# Fitting a helical minibinder to rat fatty acid binding protein 2

A phenylalanine on a loop of rat fatty acid binding protein 2 presents an aromatic ring amid polar neighbours, beside a helical patch of valine, leucine and lysine. A 78-residue minibinder is modelled against this site. All structures and binding outcomes here are computed, not measured.

Target sequence: MAFDGTWKVDRNENYEKFMEKMGINVVKRKLGAHDNLKLTITQEGNKFTVKESSNFRNIDVVFELGVDFAYILGNCCHFTGTWTMEGNKLVGKFKRVDNGKELIAVREISGNELIQTYTYEGVEAKRIFKKE

Starting binder: NKLLKRIREYIEDFLEFFREYFENFLEKIKELREEEEDEEEFRAKVYEMIKKFFKYFLLMFLIFIEEIEKLIEEEEKN

A model of the two together, with the target as the first chain:
Amino acid sequence: MAFDGTWKVDRNENYEKFMEKMGINVVKRKLGAHDNLKLTITQEGNKFTVKESSNFRNIDVVFELGVDFAYILGNCCHFTGTWTMEGNKLVGKFKRVDNGKELIAVREISGNELIQTYTYEGVEAKRIFKKE
Amino acid sequence: NKLLKRIREYIEDFLEFFREYFENFLEKIKELREEEEDEEEFRAKVYEMIKKFFKYFLLMFLIFIEEIEKLIEEEEKN
């Protein structure tokens, strides 16, 4: 499946500003931008298993397309929401539990790269991964 | 004192960051112990993990020092 594989973060765009908008303090933003994140993705039909591995934690995330689930972003921010497929893009629409604000996440494949785009409160950020 | 309070907050954030980093490192060693049955390979891999742990810690510490320096400079201008 197109998203299957292990993806290592290569570079970020505007990620510190995104984290700032999320309420993450400056020290954690600066250090968190260097977390060496890897995503190991396995798709079986509508079920995705995404193993998130970094210098700070390992989290196994399992979801089905169109089915609400809970997710904790960056060990700080609790969300509930749903991933769907829109064309060849994974589109996640989430609401933050403590304030109801919306997070949009998009994952798409471009050549040998997985591009993860976050939008939160008018701030757009990208984490670009390369396949291992 | 506002400066001292902010410095304390930065130190506390760094310490929490380090705790998560260290705990994750220990967890990865535990997983390696369960996965690797060959003692020589286990020790070799642990040695590499320890080197990487301290190299990355040095990077984190330098980033933290830079932020402390920026904080002090900002307070001097105010």

The binder's first helix runs from target Asn25 and Val27 to the loop bearing target Phe56, while its second covers target Lys30, Leu31 and His34. Every swap is made in the binder, and each variant is compared with the incumbent, the best design so far.

## The first helix

With phenylalanine in place of Tyr21 and leucine in place of Lys28, predicted affinity falls, and no reliable pose emerges. Tyr21 packs against target Asn55 and Phe56, while binder Lys28 only grazes the target. Both swaps remove polar groups, but their effects cannot be separated.

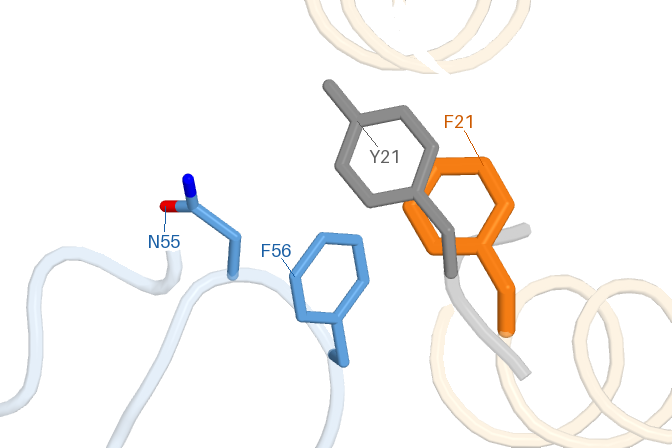
Phenylalanine in place of Tyr21 near target Asn55 and Phe56, with the old side chain gray, the new orange and target residues blue. Throughout, dashed lines are the polar contacts of just the one model drawn; only those that persist from model to model count as bonds in the text.

Aspartate in place of Tyr10, with lysine in place of Tyr47, is expected to benefit binding. Tyr10 covers target Val26 and Val27; the shorter aspartate reaches only Val27, and binder Glu67 now meets Val26. Position 47 makes no lasting contact either way. The contacts do not explain the gain, but this variant becomes the incumbent.

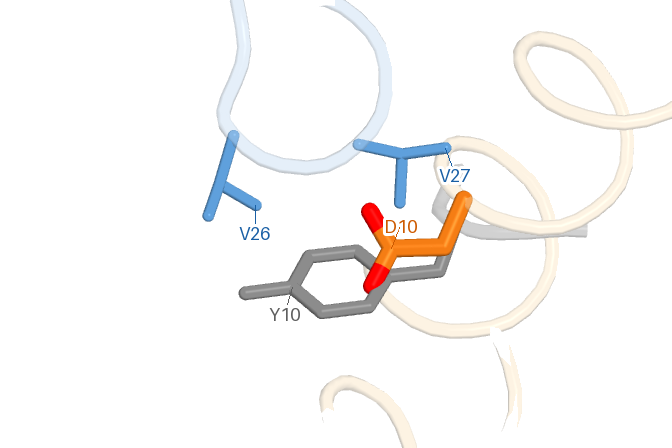
Aspartate in place of Tyr10, beside target Val26 and Val27.

## Around target His34

With tryptophan in place of Tyr56, the binder's hold is expected to loosen greatly. The tyrosine hydrogen-bonds to the backbone of target His34 and packs on target Asn55 and Phe56. The larger ring may be hard to accommodate in this design, though the variant's placement is too uncertain to tell.

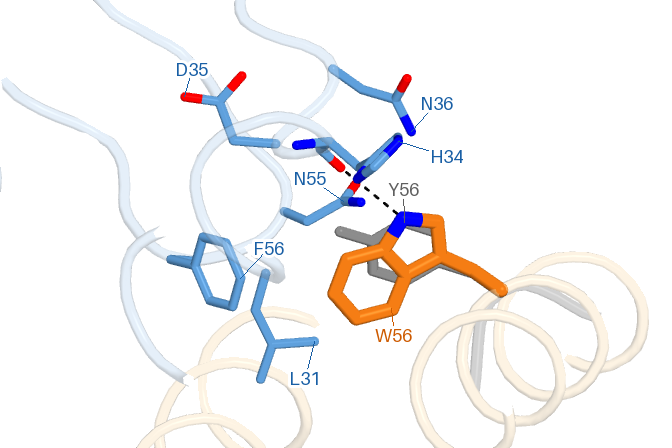
Tryptophan in place of Tyr56, near target His34, Asn55 and Phe56.

The next variant has methionine in place of Glu20, asparagine in place of Tyr21, glutamate in place of Ala44 and phenylalanine in place of Tyr56. Its predicted interaction is strongly disfavoured, with no dependable pose. It gives up Glu20's salt bridge to target Arg57, the ring at 21 and the hydroxyl that reaches target His34, so no single cause stands out.

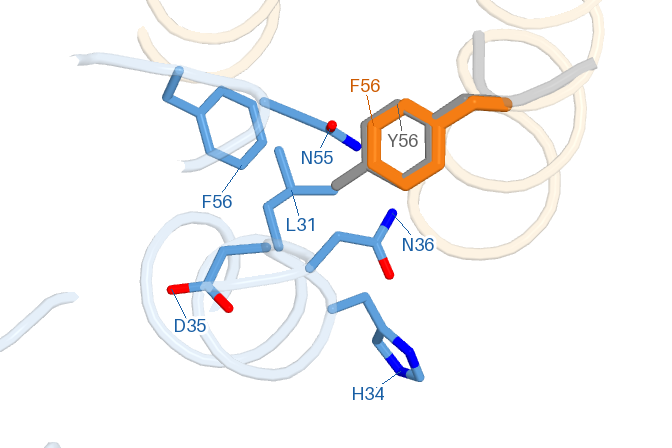
Phenylalanine in place of Tyr56, laid onto the earlier pose near target His34 and Phe56.

Given valine in place of Ile63, the binder is predicted to bind much worse. Ile63 packs against target Lys30, Leu31 and His34. Valine is one carbon smaller and may leave this patch underfilled in the present design, although the model cannot place the variant convincingly.

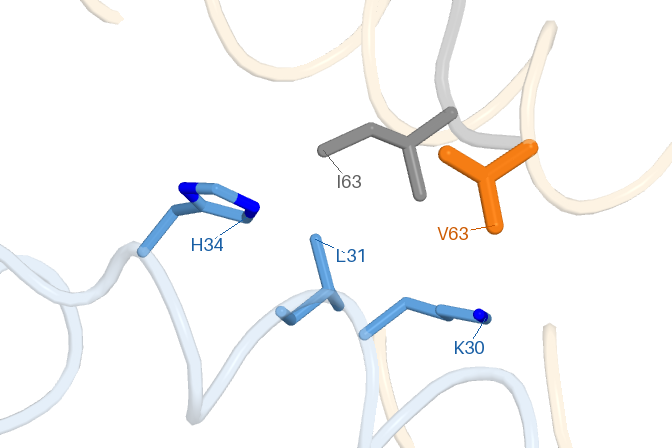
Valine in place of Ile63, near target Lys30, Leu31 and His34.

With glutamate in place of Asp10, tyrosine in place of Asp13, aspartate in place of Asn24 and arginine in place of Tyr56, the modelled hold is far looser and the pose unresolved. Asp13 pairs with target Lys28, and Asn24 hydrogen-bonds to the backbone of target Ser54 and Asn55. Aspartate lacks asparagine's side-chain donor, one plausible liability alongside the loss of the ring at 56.

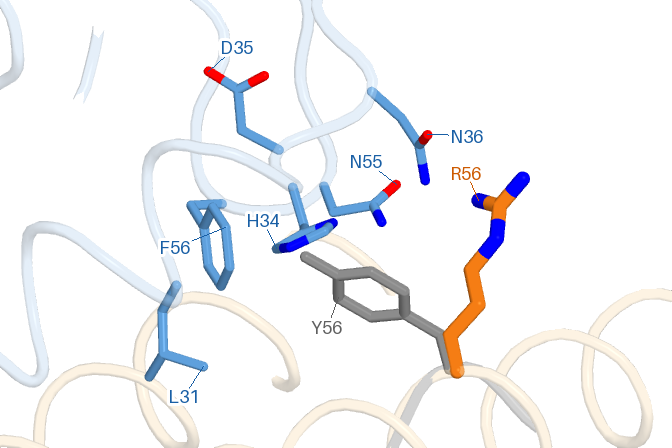
Arginine in place of Tyr56, laid onto the earlier pose near target His34 and Phe56.

## The charged rim and the Leu31 patch

Glutamate in place of Asp10, serine in place of Glu20 and leucine in place of Lys70 together sharply reduce predicted affinity. No trustworthy pose results. Removing Lys70 should relieve repulsion from target Lys30, but serine is probably too short to cover target Phe56 as Glu20 does.

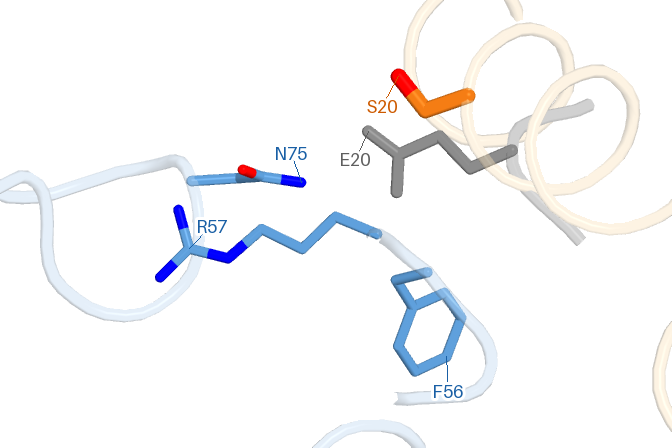
Serine in place of Glu20, near target Phe56, Arg57 and Asn75.

Serine in place of Asp10, serine in place of Lys28, isoleucine in place of Phe64 and aspartate in place of Glu67 are together expected to be very detrimental to binding. The variant's pose is uncertain. All these side chains shrink, perhaps uncovering target Val26, Val27 and Lys30.

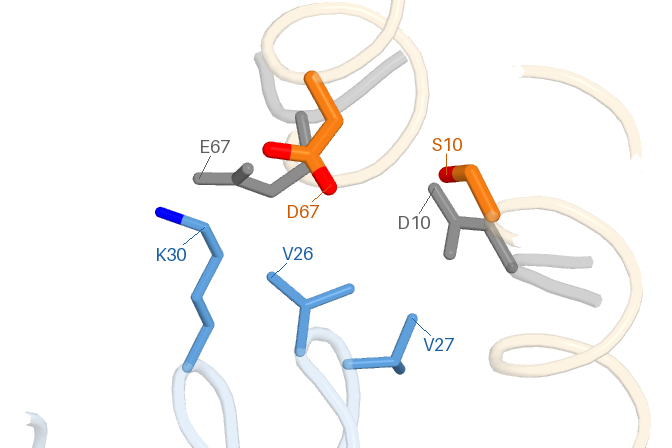
Aspartate in place of Glu67 and serine in place of Asp10, near target Val26, Val27 and Lys30.

With histidine in place of Phe17, the hold is predicted to loosen greatly, and the binder finds no settled position. Phe17 lies against target Lys28, Leu31 and Phe56. A polar ring presumably suits this largely hydrocarbon surface poorly.

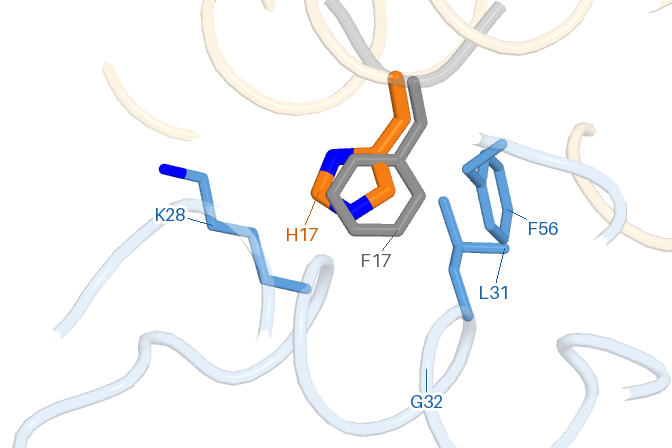
Histidine in place of Phe17, near target Lys28, Leu31 and Phe56.

## The Phe56 loop

With leucine in place of Glu20, the computed interaction is strongly favoured. The salt bridge to target Arg57 and hydrogen bond to target Asn75 disappear, while packing on target Phe56 remains. Leucine plausibly covers that ring without the cost of stripping water from a charge; the earlier methionine came with other swaps and offers no clean comparison. This variant becomes the incumbent.

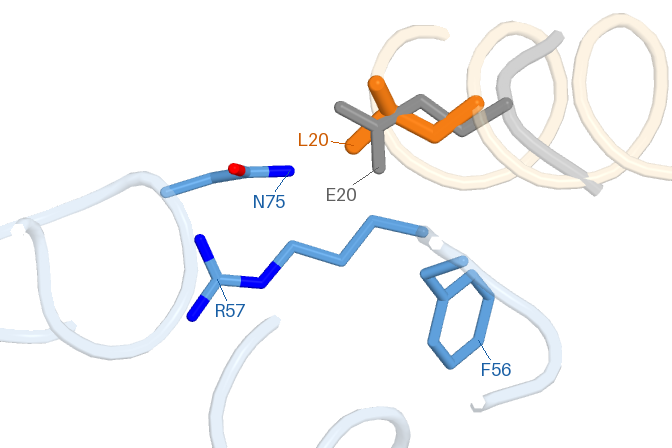
Leucine in place of Glu20, beside target Phe56, Arg57 and Asn75.

Given tryptophan in place of Tyr56 on this new background, the binder is predicted to bind worse. Tryptophan keeps the hydrogen bond to the backbone of target His34 and adds packing on that residue, so the contacts leave the decline unexplained.

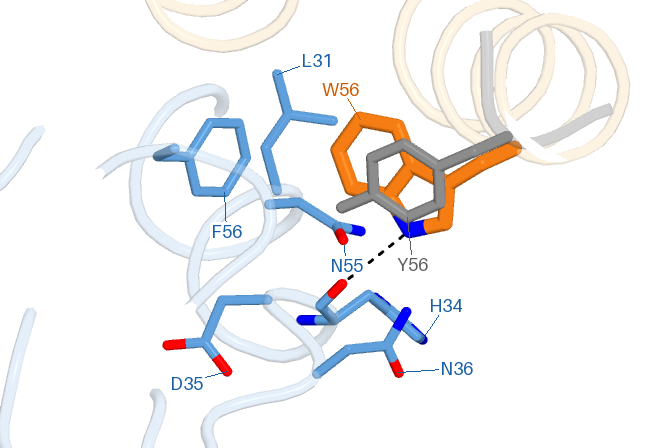
Tryptophan in place of Tyr56, beside target His34, Asn55 and Phe56.

With threonine in place of Asn24 and aspartate in place of Glu67, the predicted hold is much looser. Threonine bonds to the backbone of target Phe56 and Arg57 instead of Ser54 and Asn55, and loses the bond to target Asn58. Aspartate keeps target Val27 but lets go of Val26 and Lys30. Shorter reach at either position could be responsible.

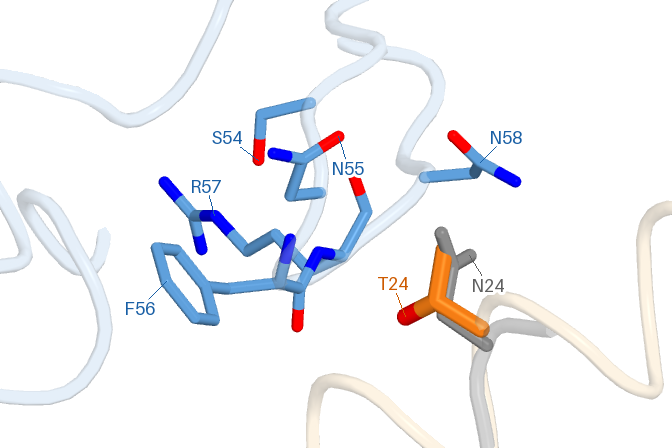
Threonine in place of Asn24, beside target Ser54 through Asn58.

Alanine in place of Asp13, methionine in place of Phe17 and tryptophan in place of Tyr56 jointly enhance predicted affinity. Alanine gives up the salt bridge but still touches target Lys28, and binder Asp10 takes over the hydrogen bond to target Asn25. Methionine keeps phenylalanine's partners, while tryptophan packs on target His34 without bonding to it. Flexible methionine may make room for the larger ring, though no variant isolates this. All three swaps enter the incumbent.

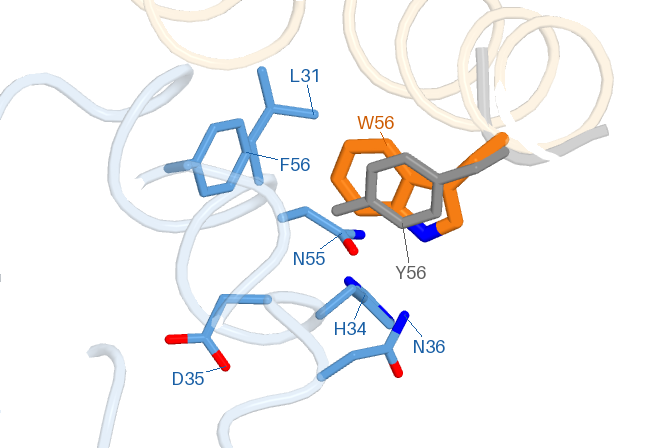
Tryptophan in place of Tyr56, near target Leu31, His34 and Phe56.

With serine in place of Ala13, phenylalanine in place of Tyr21, serine in place of Trp56 and tyrosine in place of Phe64, binding is expected to suffer badly. Ser13 gains a hydrogen bond to target Asn25, and positions 21 and 64 keep their partners. Ser56 loses tryptophan's contacts with target His34, Asn55 and Phe56, making it the leading suspect.

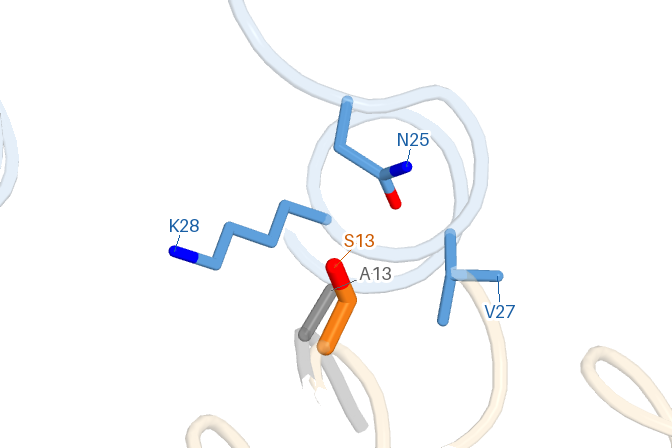
Serine in place of Ala13, beside target Asn25, Val27 and Lys28.

With glutamate in place of Tyr21 and isoleucine in place of Met60, the hold is expected to loosen greatly, and no credible pose remains. A charge replaces the ring against target Phe56, and a branched side chain replaces the flexible one on target Leu31. Either could disturb packing.

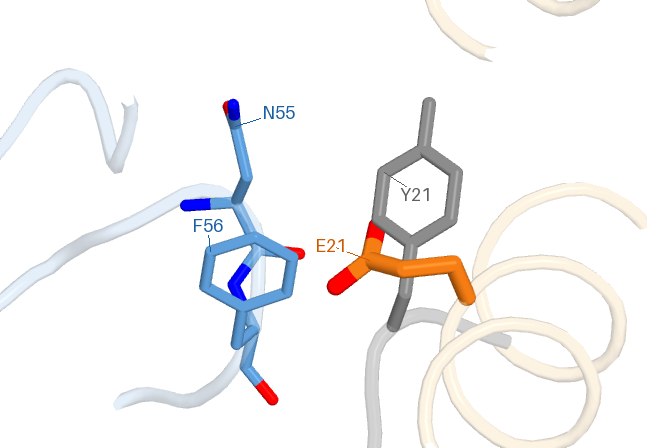
Glutamate in place of Tyr21, near target Asn55 and Phe56.

## The target helix and the edges of the site

With aspartate in place of Glu16 and phenylalanine in place of Lys28, the predicted interaction is essentially unaffected. The shorter acid retains the salt bridge to target Lys28, and binder position 28 still only skims the target. The incumbent stays.

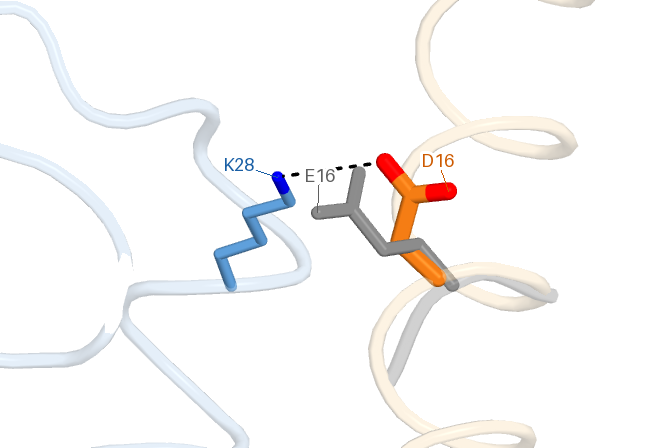
Aspartate in place of Glu16, beside target Lys28.

Given asparagine in place of Glu27, phenylalanine in place of Leu59, valine in place of Ile63 and leucine in place of Phe64, the binder is predicted to bind better. Phe59 reaches target Leu31 and His34, where leucine had no lasting contact, and may compensate for the smaller Val63, which keeps target Lys30 and Leu31. Leu64 only brushes target Val27, and Asn27 stays clear of the target. The whole set is carried forward.

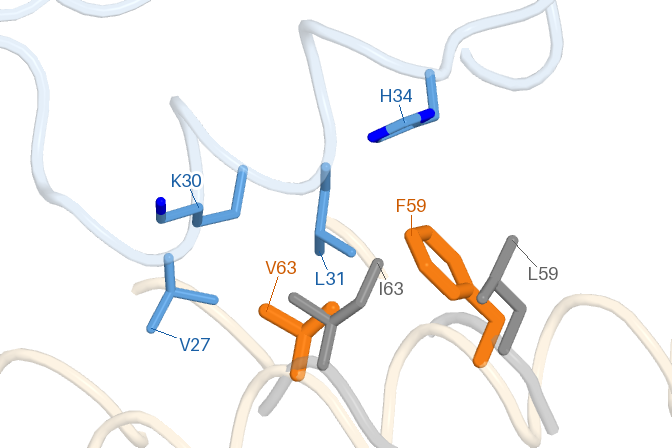
Valine in place of Ile63 and phenylalanine in place of Leu59, near target Lys30, Leu31 and His34.

With glutamine in place of Glu9, glycine in place of Asp10, glycine in place of Asn24 and aspartate in place of Glu31, the modelled hold is far looser and the placement unreliable. The glycines remove side chains that hydrogen-bond to target Asn25, Ser54 and Asn55, and may also destabilise the helix. Glu9 and Glu31 are marginal to the interface.

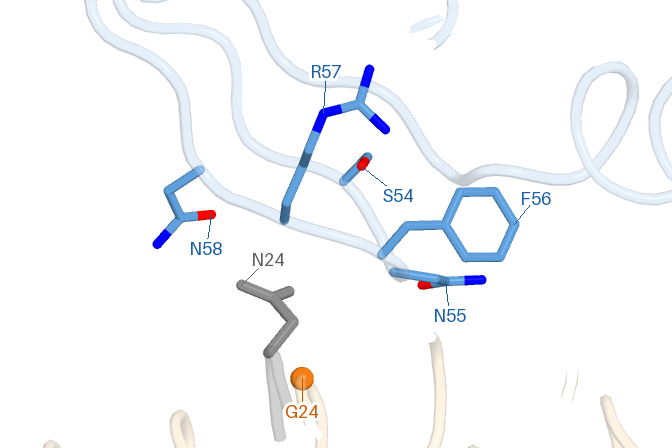
Glycine in place of Asn24, near target Ser54 through Asn58.

## What the target asks of a binder

The best design is the variant that introduces Phe59. It has a confident modelled interface and is predicted to bind far better than the start.

Final binder: NKLLKRIREDIEAFLEMFRLYFENFLNKIKELREEEEDEEEFRAKVKEMIKKFFKWFLFMFLVLIEEIEKLIEEEEKN

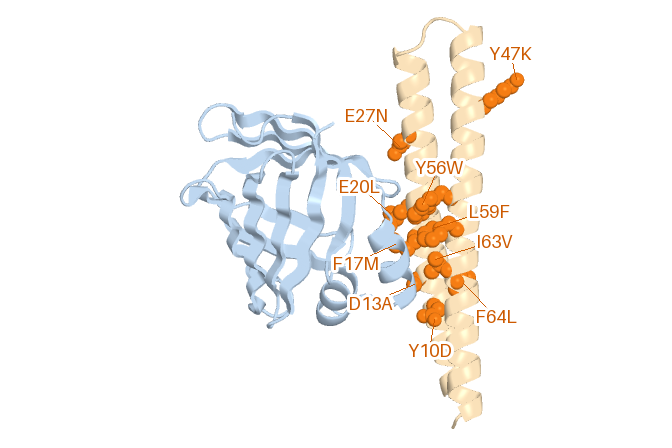
The final complex, with the target pale blue, the binder pale orange and side chains that differ from the start as orange spheres.

The predictions favour hydrophobic cover for target Phe56 and Leu31, supplied by binder Met17, Leu20, Tyr21, Trp56, Phe59, Met60 and Val63. Leucine at 20 is the clearest gain, even at the price of a salt bridge. Tryptophan at 56 and valine at 63 depend on context, each lowering predicted affinity alone and being retained only alongside other swaps.

At the edges, the favoured design has Asn24 bonding to the target loop's backbone, Asp10 bonding to target Asn25, an acid at 16 facing target Lys28, and Glu67 long enough to reach target Val26 and Val27. The predictions argue against histidine at 17 and, less directly because the swaps came in groups, against replacing Tyr21 or Asn24, shortening Glu67, or losing the large ring at 56.